The starting design is a nanobody that sits against a helix and the adjoining loop of its target, a RelE/ParE family toxin from a Sphingomonas type II toxin-antitoxin system. All structures and binding effects described here are computed, not measured in a laboratory.

Target sequence: MRLVFSRPAANDLREIDHWIAHDNPSRAATFVRELRSACRDLLAFPKAYPVDPRYLPIEIHRRSHGRYVIFYRIGQDRLTIIGIVHSARDSGTILAPRLA

Starting nanobody: QVQLQESGGGLVQAGGSLRLSCAASGSTSSVDAMGWYRQAPGKEREFVAAITTLGETPYADSVKGRFTISRDNAKNTVYLQMNSLKPEDTAVYYCAVYDDTMNRPQYWGQGTQVTVSS

Backbone model:
Amino acid sequence: MRLVFSRPAANDLREIDHWIAHDNPSRAATFVRELRSACRDLLAFPKAYPVDPRYLPIEIHRRSHGRYVIFYRIGQDRLTIIGIVHSARDSGTILAPRLA
Amino acid sequence: QVQLQESGGGLVQAGGSLRLSCAASGSTSSVDAMGWYRQAPGKEREFVAAITTLGETPYADSVKGRFTISRDNAKNTVYLQMNSLKPEDTAVYYCAVYDDTMNRPQYWGQGTQVTVSS
């Protein structure tokens, strides 16, 4: 199984990196690395984290890392990161257009 | 290659406890995560608990608060302490390991039977 970032999820990572790097570039580097590692870690046990019922019948899993939530989907050959959203934001509004 | 040996299964009365062990041997220097799945007759294999590459310990909701996973890195061994066992916990328990350096992210043991009688 391969790890894939959707285009919006890759953009989420860039925005997080830029946001943190404005004040603390070394923390931005370490935190983005942590987020990427948390995403890769999902490959080990993809079903370890719960399905978010808001998106049923589409099975979107969610995993928290710090103040961010990683949303992902398990496919046949790939695990796809759909988004990485700050917990204070409305992930429902943010993710809805990505799931269409 | 990685070889897995599960042990610690058996028959126990409801409310009892068991401790499962899984030792990994062979090419273990790249074993990044270890965990447990289980499969009851006629059901799909389901996730139980893991220690992830980042050291987090996720549990299935059905076992949270009753099961505790731990790891001895020096021995490449993962343990599952199972307390307050219920008949619903009856299954074959499979050890699983993840090796990030390989194209096949998981290795499976042959399993150990856990039977919980009422």

The nanobody's Ala33, Tyr37, Phe47, Ala50 and Ala96 surround target Phe45. On one side, CDR2 hydrogen-bonds to target Asp41 and Tyr49 and forms a salt bridge with target Arg63. On the other, CDR3 rests against target Leu43 and Ala44. Each step applies a few swaps to the template, meaning the best nanobody so far.

## Step 1: Positions 34, 52 and 56

M34R+T52N+E56W gives a large predicted loss. In the template, Thr52 hydrogen-bonds to target Asp41, Glu56 pairs with target Arg63, and Met34 grazes target Phe45. Tryptophan cannot keep the salt bridge, and arginine at the normally inward-facing position 34 may disturb the fold. The variant has no reliable pose, so such explanations are inferences from the old contacts.

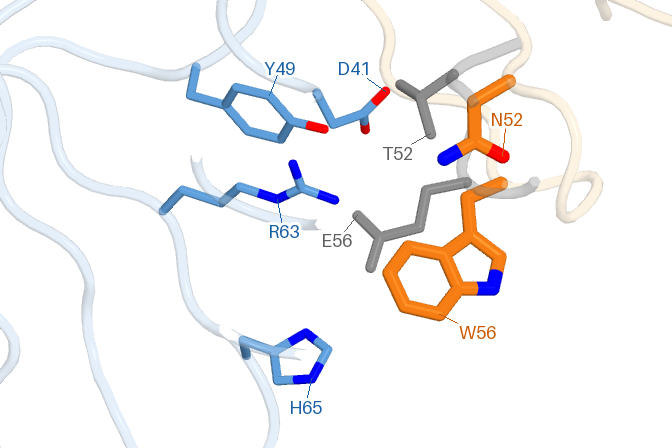
E56W and T52N overlaid on the template's pose, with old side chains gray, new ones orange, and target Asp41, Tyr49, Arg63 and His65 blue. Only one of the repeated predictions is pictured each time, with dashes for its possible hydrogen bonds; the text goes by what most predictions agree on, which may be fewer bonds.

## Step 2: Positions 32 and 98

D32G+Y98L is predicted to bind worse. Asp32 has no stable partner, while Tyr98 lies against target Leu43 and Ala44. Leucine may not replace the ring's packing in this setting, but the new pose is uncertain and either swap could be responsible.

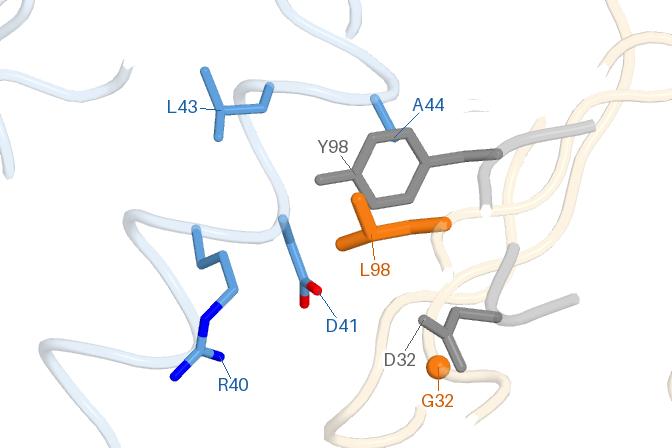
Y98L and D32G with target Arg40, Asp41, Leu43 and Ala44.

## Step 3: Positions 98 and 106

Y98W+Q106Y scores far below the template. Tyr98 and Gln106 both meet target Ala44, the glutamine through a hydrogen bond to its backbone. Enlarging both side chains may crowd this patch, though no dependable pose confirms it.

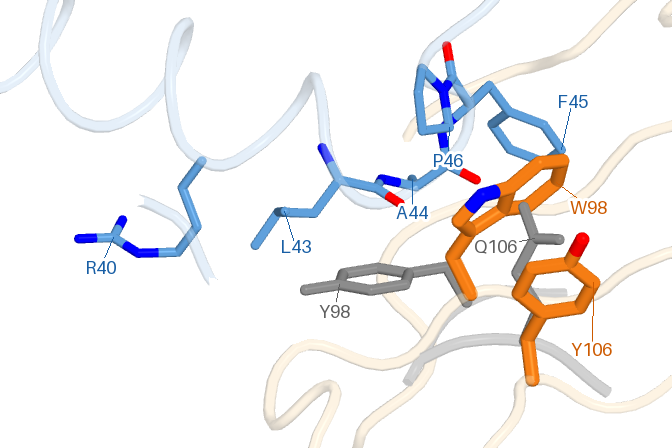
Y98W and Q106Y overlaid on the template's pose, near target Leu43, Ala44 and Phe45.

## Step 4: Positions 35 and 56

With G35R+E56Y, predicted affinity is much lower. Gly35 lies just within reach of target Phe45, where a long, charged side chain probably has no room. Tyrosine also removes the charge that Glu56 offers target Arg63. The variant's own contacts are unresolved.

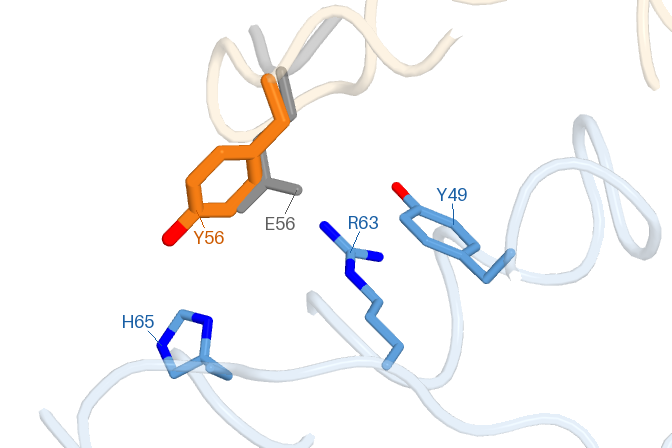
E56Y overlaid on the template's pose, beside target Tyr49, Arg63 and His65.

## Step 5: Positions 52, 53 and 98

T52D+T53S+Y98A brings a large predicted loss. Both threonines hydrogen-bond to target Asp41 in the template. Serine keeps a hydroxyl, but Asp52 would set one acid against another, and Ala98 gives up the ring that covers target Leu43 and Ala44. The variant cannot be placed reliably.

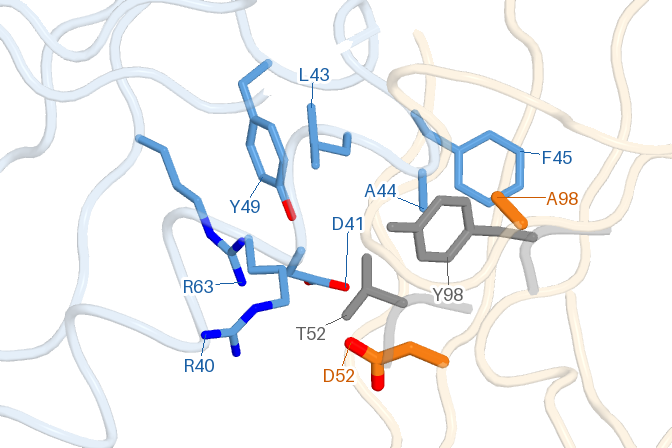
T52D and Y98A overlaid on the template's pose, with target Asp41, Leu43, Ala44 and their neighbours.

## Step 6: Positions 58 and 106

P58L+Q106R is predicted to bind much worse. The compact ring of Pro58 fits against target Ala48 and Tyr49, and Gln106 bonds to the target backbone. Longer side chains may fit poorly at either site, although the resulting pose is too uncertain to tell.

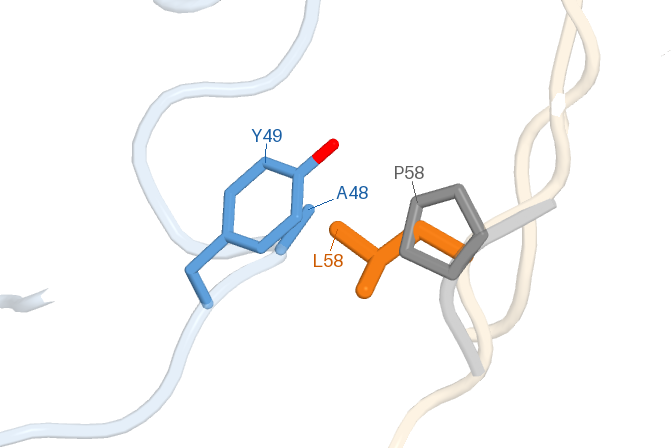
P58L overlaid on the template's pose, beside target Ala48 and Tyr49.

## Step 7: Positions 98 and 100

Y98L+D100Q scores far below the template. Leucine replaces the ring lying on target Leu43 and Ala44, and glutamine removes a negative charge that only brushes target Arg40. With no trustworthy new pose, these contacts do not explain the size of the drop.

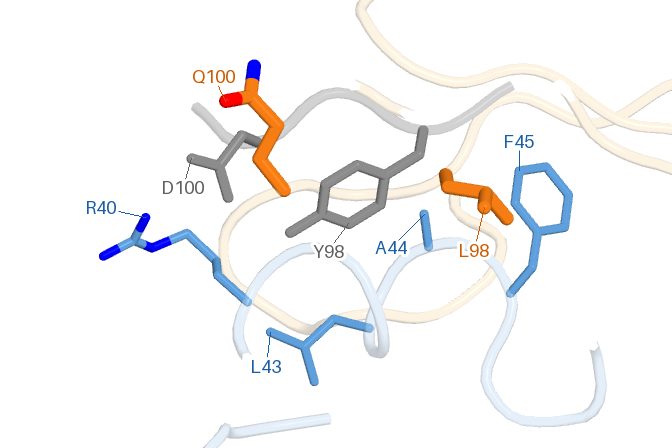
Y98L and D100Q overlaid on the template's pose, near target Arg40, Leu43 and Ala44.

## Step 8: Positions 35, 51 and 98

Predicted affinity is much lower for G35A+I51L+Y98V. Gly35 and Ile51 border target Phe45, so even modest changes might reshape its pocket. Valine also has far less reach than Tyr98 toward target Leu43 and Ala44. How this variant sits is unclear.

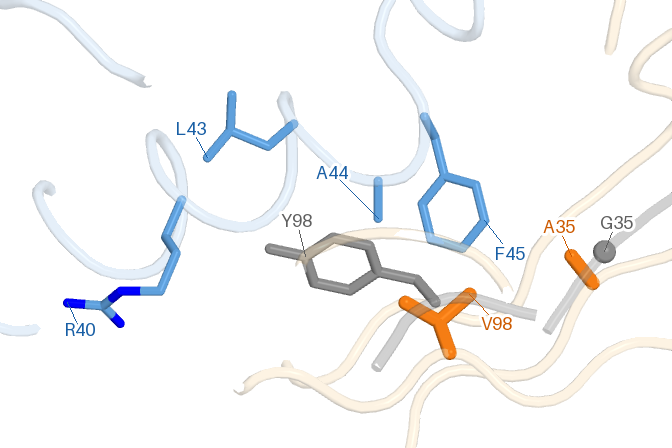
Y98V and G35A with target Arg40, Leu43, Ala44 and Phe45.

## Step 9: Positions 58 and 106

P58E+Q106K produces a large predicted loss. Glutamate puts a charge where Pro58 makes nonpolar contact with target Ala48 and Tyr49, and lysine replaces the amide bonded to target Ala44. Burying unpaired charges is costly, which is a possible cause, but no convincing pose emerges.

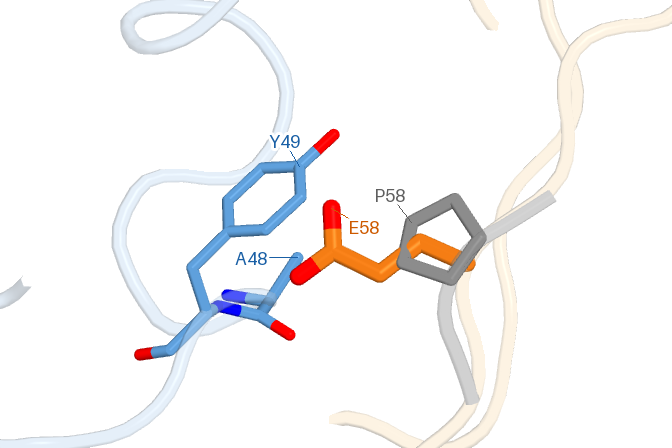
P58E overlaid on the template's pose, beside target Ala48 and Tyr49.

## Step 10: Positions 52 and 54

T52N+L54P is predicted to bind much worse. Thr52 bonds to target Asp41, and Leu54 lies along the target helix at Ser37, Ala38 and Asp41. Proline shortens that side chain and constrains the backbone, perhaps distorting the CDR2 turn. The new contacts cannot be assigned.

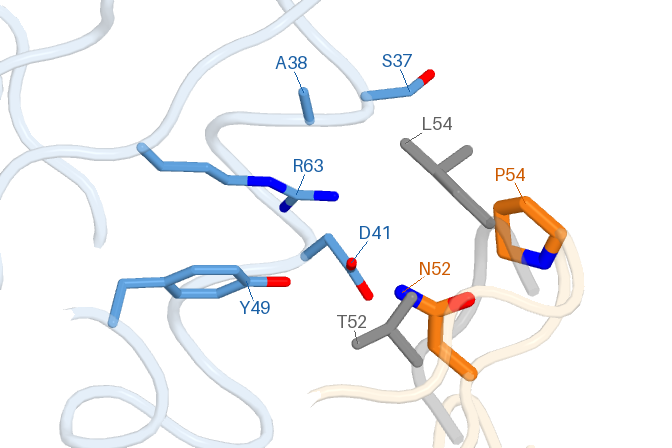
T52N and L54P overlaid on the template's pose, near target Ser37, Ala38 and Asp41.

## Step 11: Positions 56, 58 and 100

E56D+P58F+D100Q scores far below the template, which is still the starting design. Asp56 keeps the charge facing target Arg63 on a shorter side chain, while Gln100 removes one near target Arg40. Phe58 may be too bulky against target Ala48 and Tyr49, but the pose is unreliable and the swaps cannot be separated.

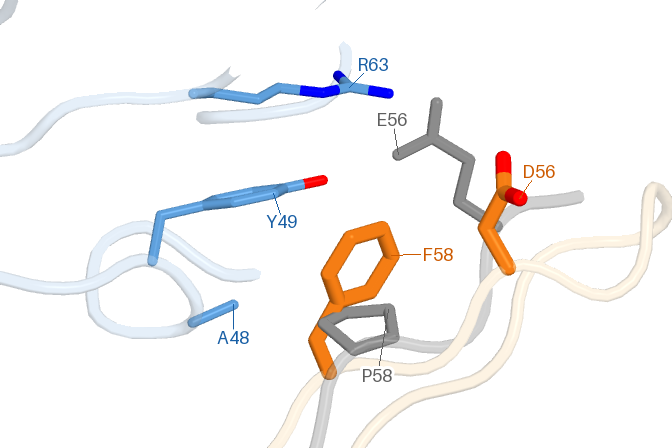
P58F and E56D with target Ala48, Tyr49 and Arg63.

## Step 12: Positions 100 and 104

D100Q+R104D gives a predicted gain and becomes the template. Direct contacts do not explain it: position 100 only skims target Arg40 before and after, and position 104 has no steady partner in either design. Trading arginine for aspartate may make CDR3 electrostatically more compatible with target Arg40.

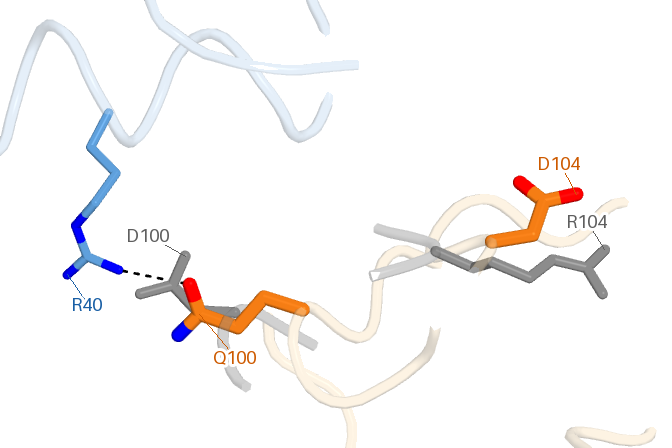
D100Q and R104D with target Arg40.

## Step 13: Positions 58 and 106

With P58A+Q106V, predicted affinity is much lower, and the template stays. Alanine offers target Ala48 and Tyr49 less surface than proline and loosens the backbone. Gln106 by now has only glancing contact with target Leu43, Ala44 and Phe45. The variant lacks a dependable pose, and the cause remains open.

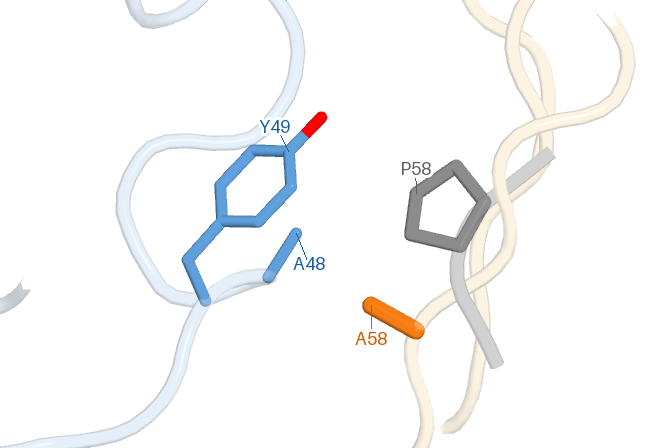
P58A with target Ala48 and Tyr49.

## Step 14: Positions 56, 98 and 106

E56D+Y98L+Q106V yields a large predicted gain, and all three swaps are carried forward. Asp56 keeps the hydrogen bond to target Tyr49 and the salt bridge with target Arg63, but no longer sits close to the like charge of target Asp41. Leu98 now rests on target Asp41 and Ala44, while Val106 covers target Leu43 and Ala44, the patch Tyr98 occupied.

Elsewhere, Tyr37 gains a hydrogen bond to the backbone of target Ala44, Thr52 shifts its bond from target Asp41 to Arg63, and Leu54 trades target Asp41 for Glu34. Each of these swaps has already appeared in a losing combination, so context matters. Plausibly, leucine and valine fit this surface best as a pair.

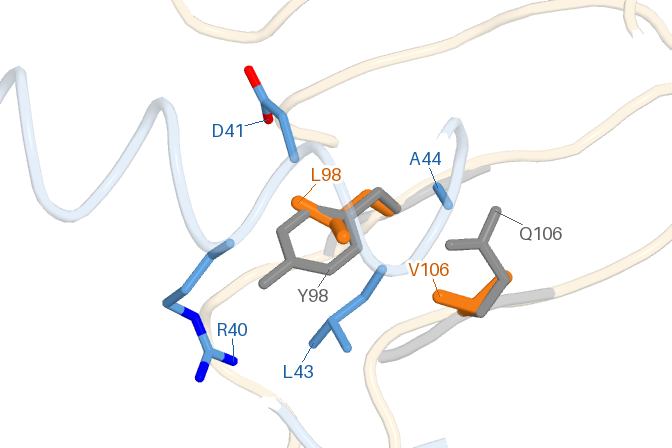
Y98L and Q106V with target Arg40, Asp41, Leu43 and Ala44, the previous template overlaid on the new pose.

## Step 15: Positions 35 and 98

G35F+L98W is predicted to bind much worse and is dropped. Phenylalanine at 35 probably competes for the space holding target Phe45, and tryptophan may overfill the site of Leu98 beside target Asp41 and Ala44. The pose is uncertain, but crowding fits the earlier losses involving Trp98 or a side chain at 35.

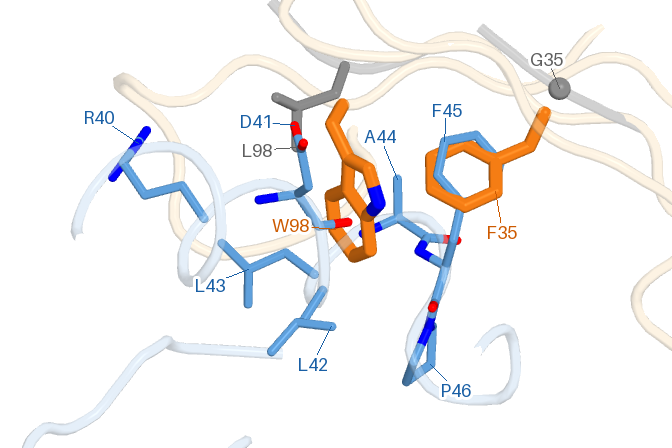
L98W and G35F overlaid on the template's pose, with target residues Arg40 through Pro46.

## Step 16: Positions 32 and 105

D32G+P105E scores above the template and replaces it. The swapped residues do little directly: Gly32 gains a faint contact with target Asp41, and Glu105 loses proline's light touch on target Arg40 and Leu43.

Around them, Ala33 settles against target Asp41 and bonds to it through its own backbone, and Leu98 reaches target Arg40. Thr53 loses its bonds to target Asp41, and Thr52 its bond to target Arg63. Removing the acid at 32 may let CDR1 approach target Asp41, although D32G was part of a loss on the earlier template in step 2.

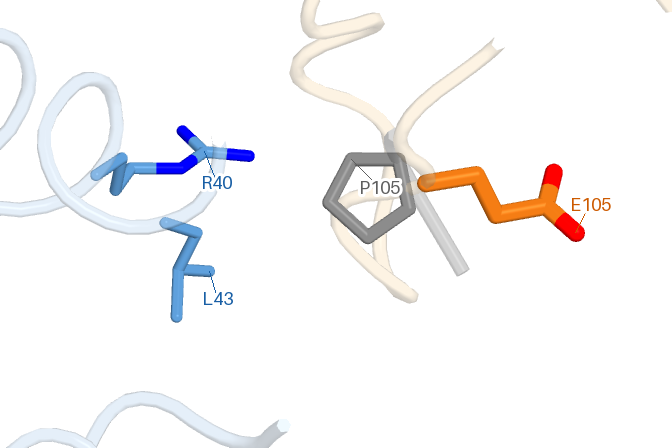
P105E with target Arg40 and Leu43.

## Step 17: Positions 58 and 98

P58A+L98A leaves predicted affinity about the same, so the template is kept. Ala58 still meets target Ala48 and Tyr49, and Ala98 retains target Asp41 but not Arg40. Gln100 and Asp104 also lose packing against target Arg40, and Asp56 its bond to target Tyr49. New contacts may compensate: Val106 with target Leu43, and Asp104 with the backbone of target Leu3. Proline at 58 thus appears dispensable here, despite step 13.

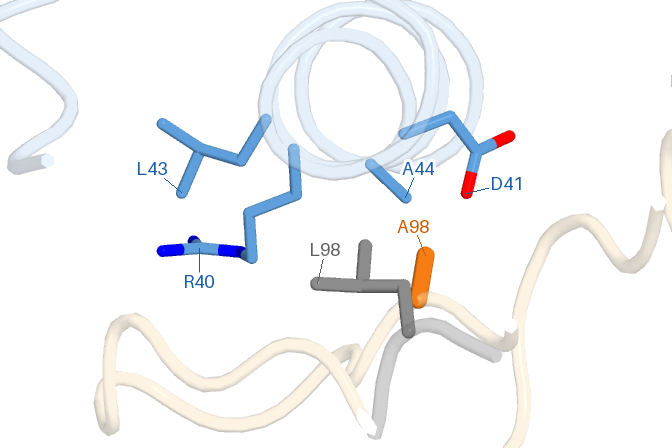
L98A with target Arg40, Asp41, Leu43 and Ala44.

## Step 18: Positions 32 and 56

G32A+D56E scores about level with the template and is not adopted. Glu56 keeps its hold on target Tyr49 and makes a salt bridge with target Arg63, which Asp56 lacks in this template. Ala32 has no steady contact, and Ala33 loses target Asp41 and Phe45, while Thr53 regains its bonds to target Asp41. These changes seem to cancel.

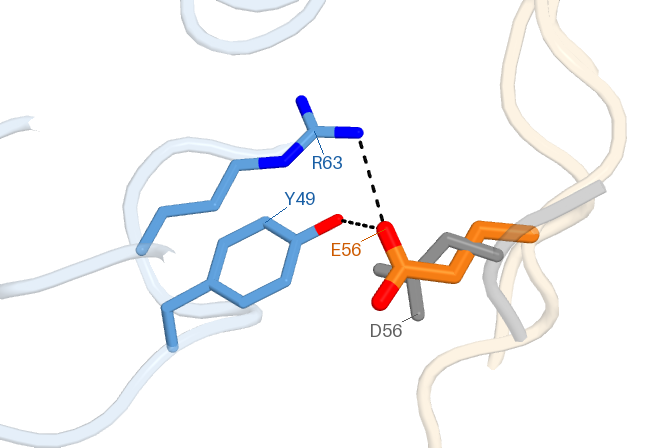
D56E with target Tyr49 and Arg63.

## The resulting design

The best design overall comes from step 16. It carries D32G+E56D+Y98L+D100Q+R104D+P105E+Q106V, has a confidently modelled interface, and is predicted to bind much better than the start.

Final nanobody: QVQLQESGGGLVQAGGSLRLSCAASGSTSSVGAMGWYRQAPGKEREFVAAITTLGDTPYADSVKGRFTISRDNAKNTVYLQMNSLKPEDTAVYYCAVLDQTMNDEVYWGQGTQVTVSS

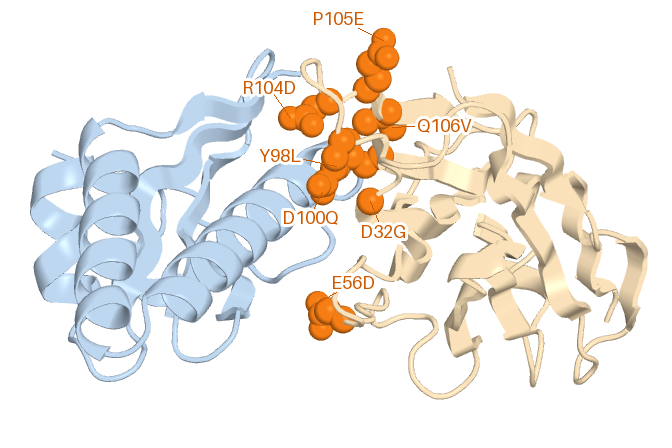
The final complex, with the target pale blue, the nanobody pale orange, and side chains that differ from the start as orange spheres.

## What this target wants from a binder

The predictions favor a hydrophobic pocket for target Phe45, built from small residues at nanobody positions 33, 50 and 96 and aromatic ones at 37 and 47, with glycine kept at 35. Beside it, they favor an acid at 56, facing target Tyr49 and Arg63, and a compact residue at 58, against target Ala48 and Tyr49. Proline serves there, as does alanine in one setting.

Along the target helix, the favored design uses aliphatic side chains at 54, 98 and 106. It offers target Asp41 neutral hydrogen-bond donors, namely the Ala33 backbone and Gln100, which also bonds to target Ser37. Target Arg40 is held by the backbone of Gln100 and Thr101 and by a salt bridge from Asp104.

The predictions argue against a side chain at 35, aromatics at 56, larger residues at 58, tryptophan at 98, and aromatic or positively charged residues at 106. Variants replacing Thr52 also fare poorly. Every swap was tested alongside others, so these are patterns rather than isolated effects, and a swap from a losing combination can be worth retrying with different neighbours.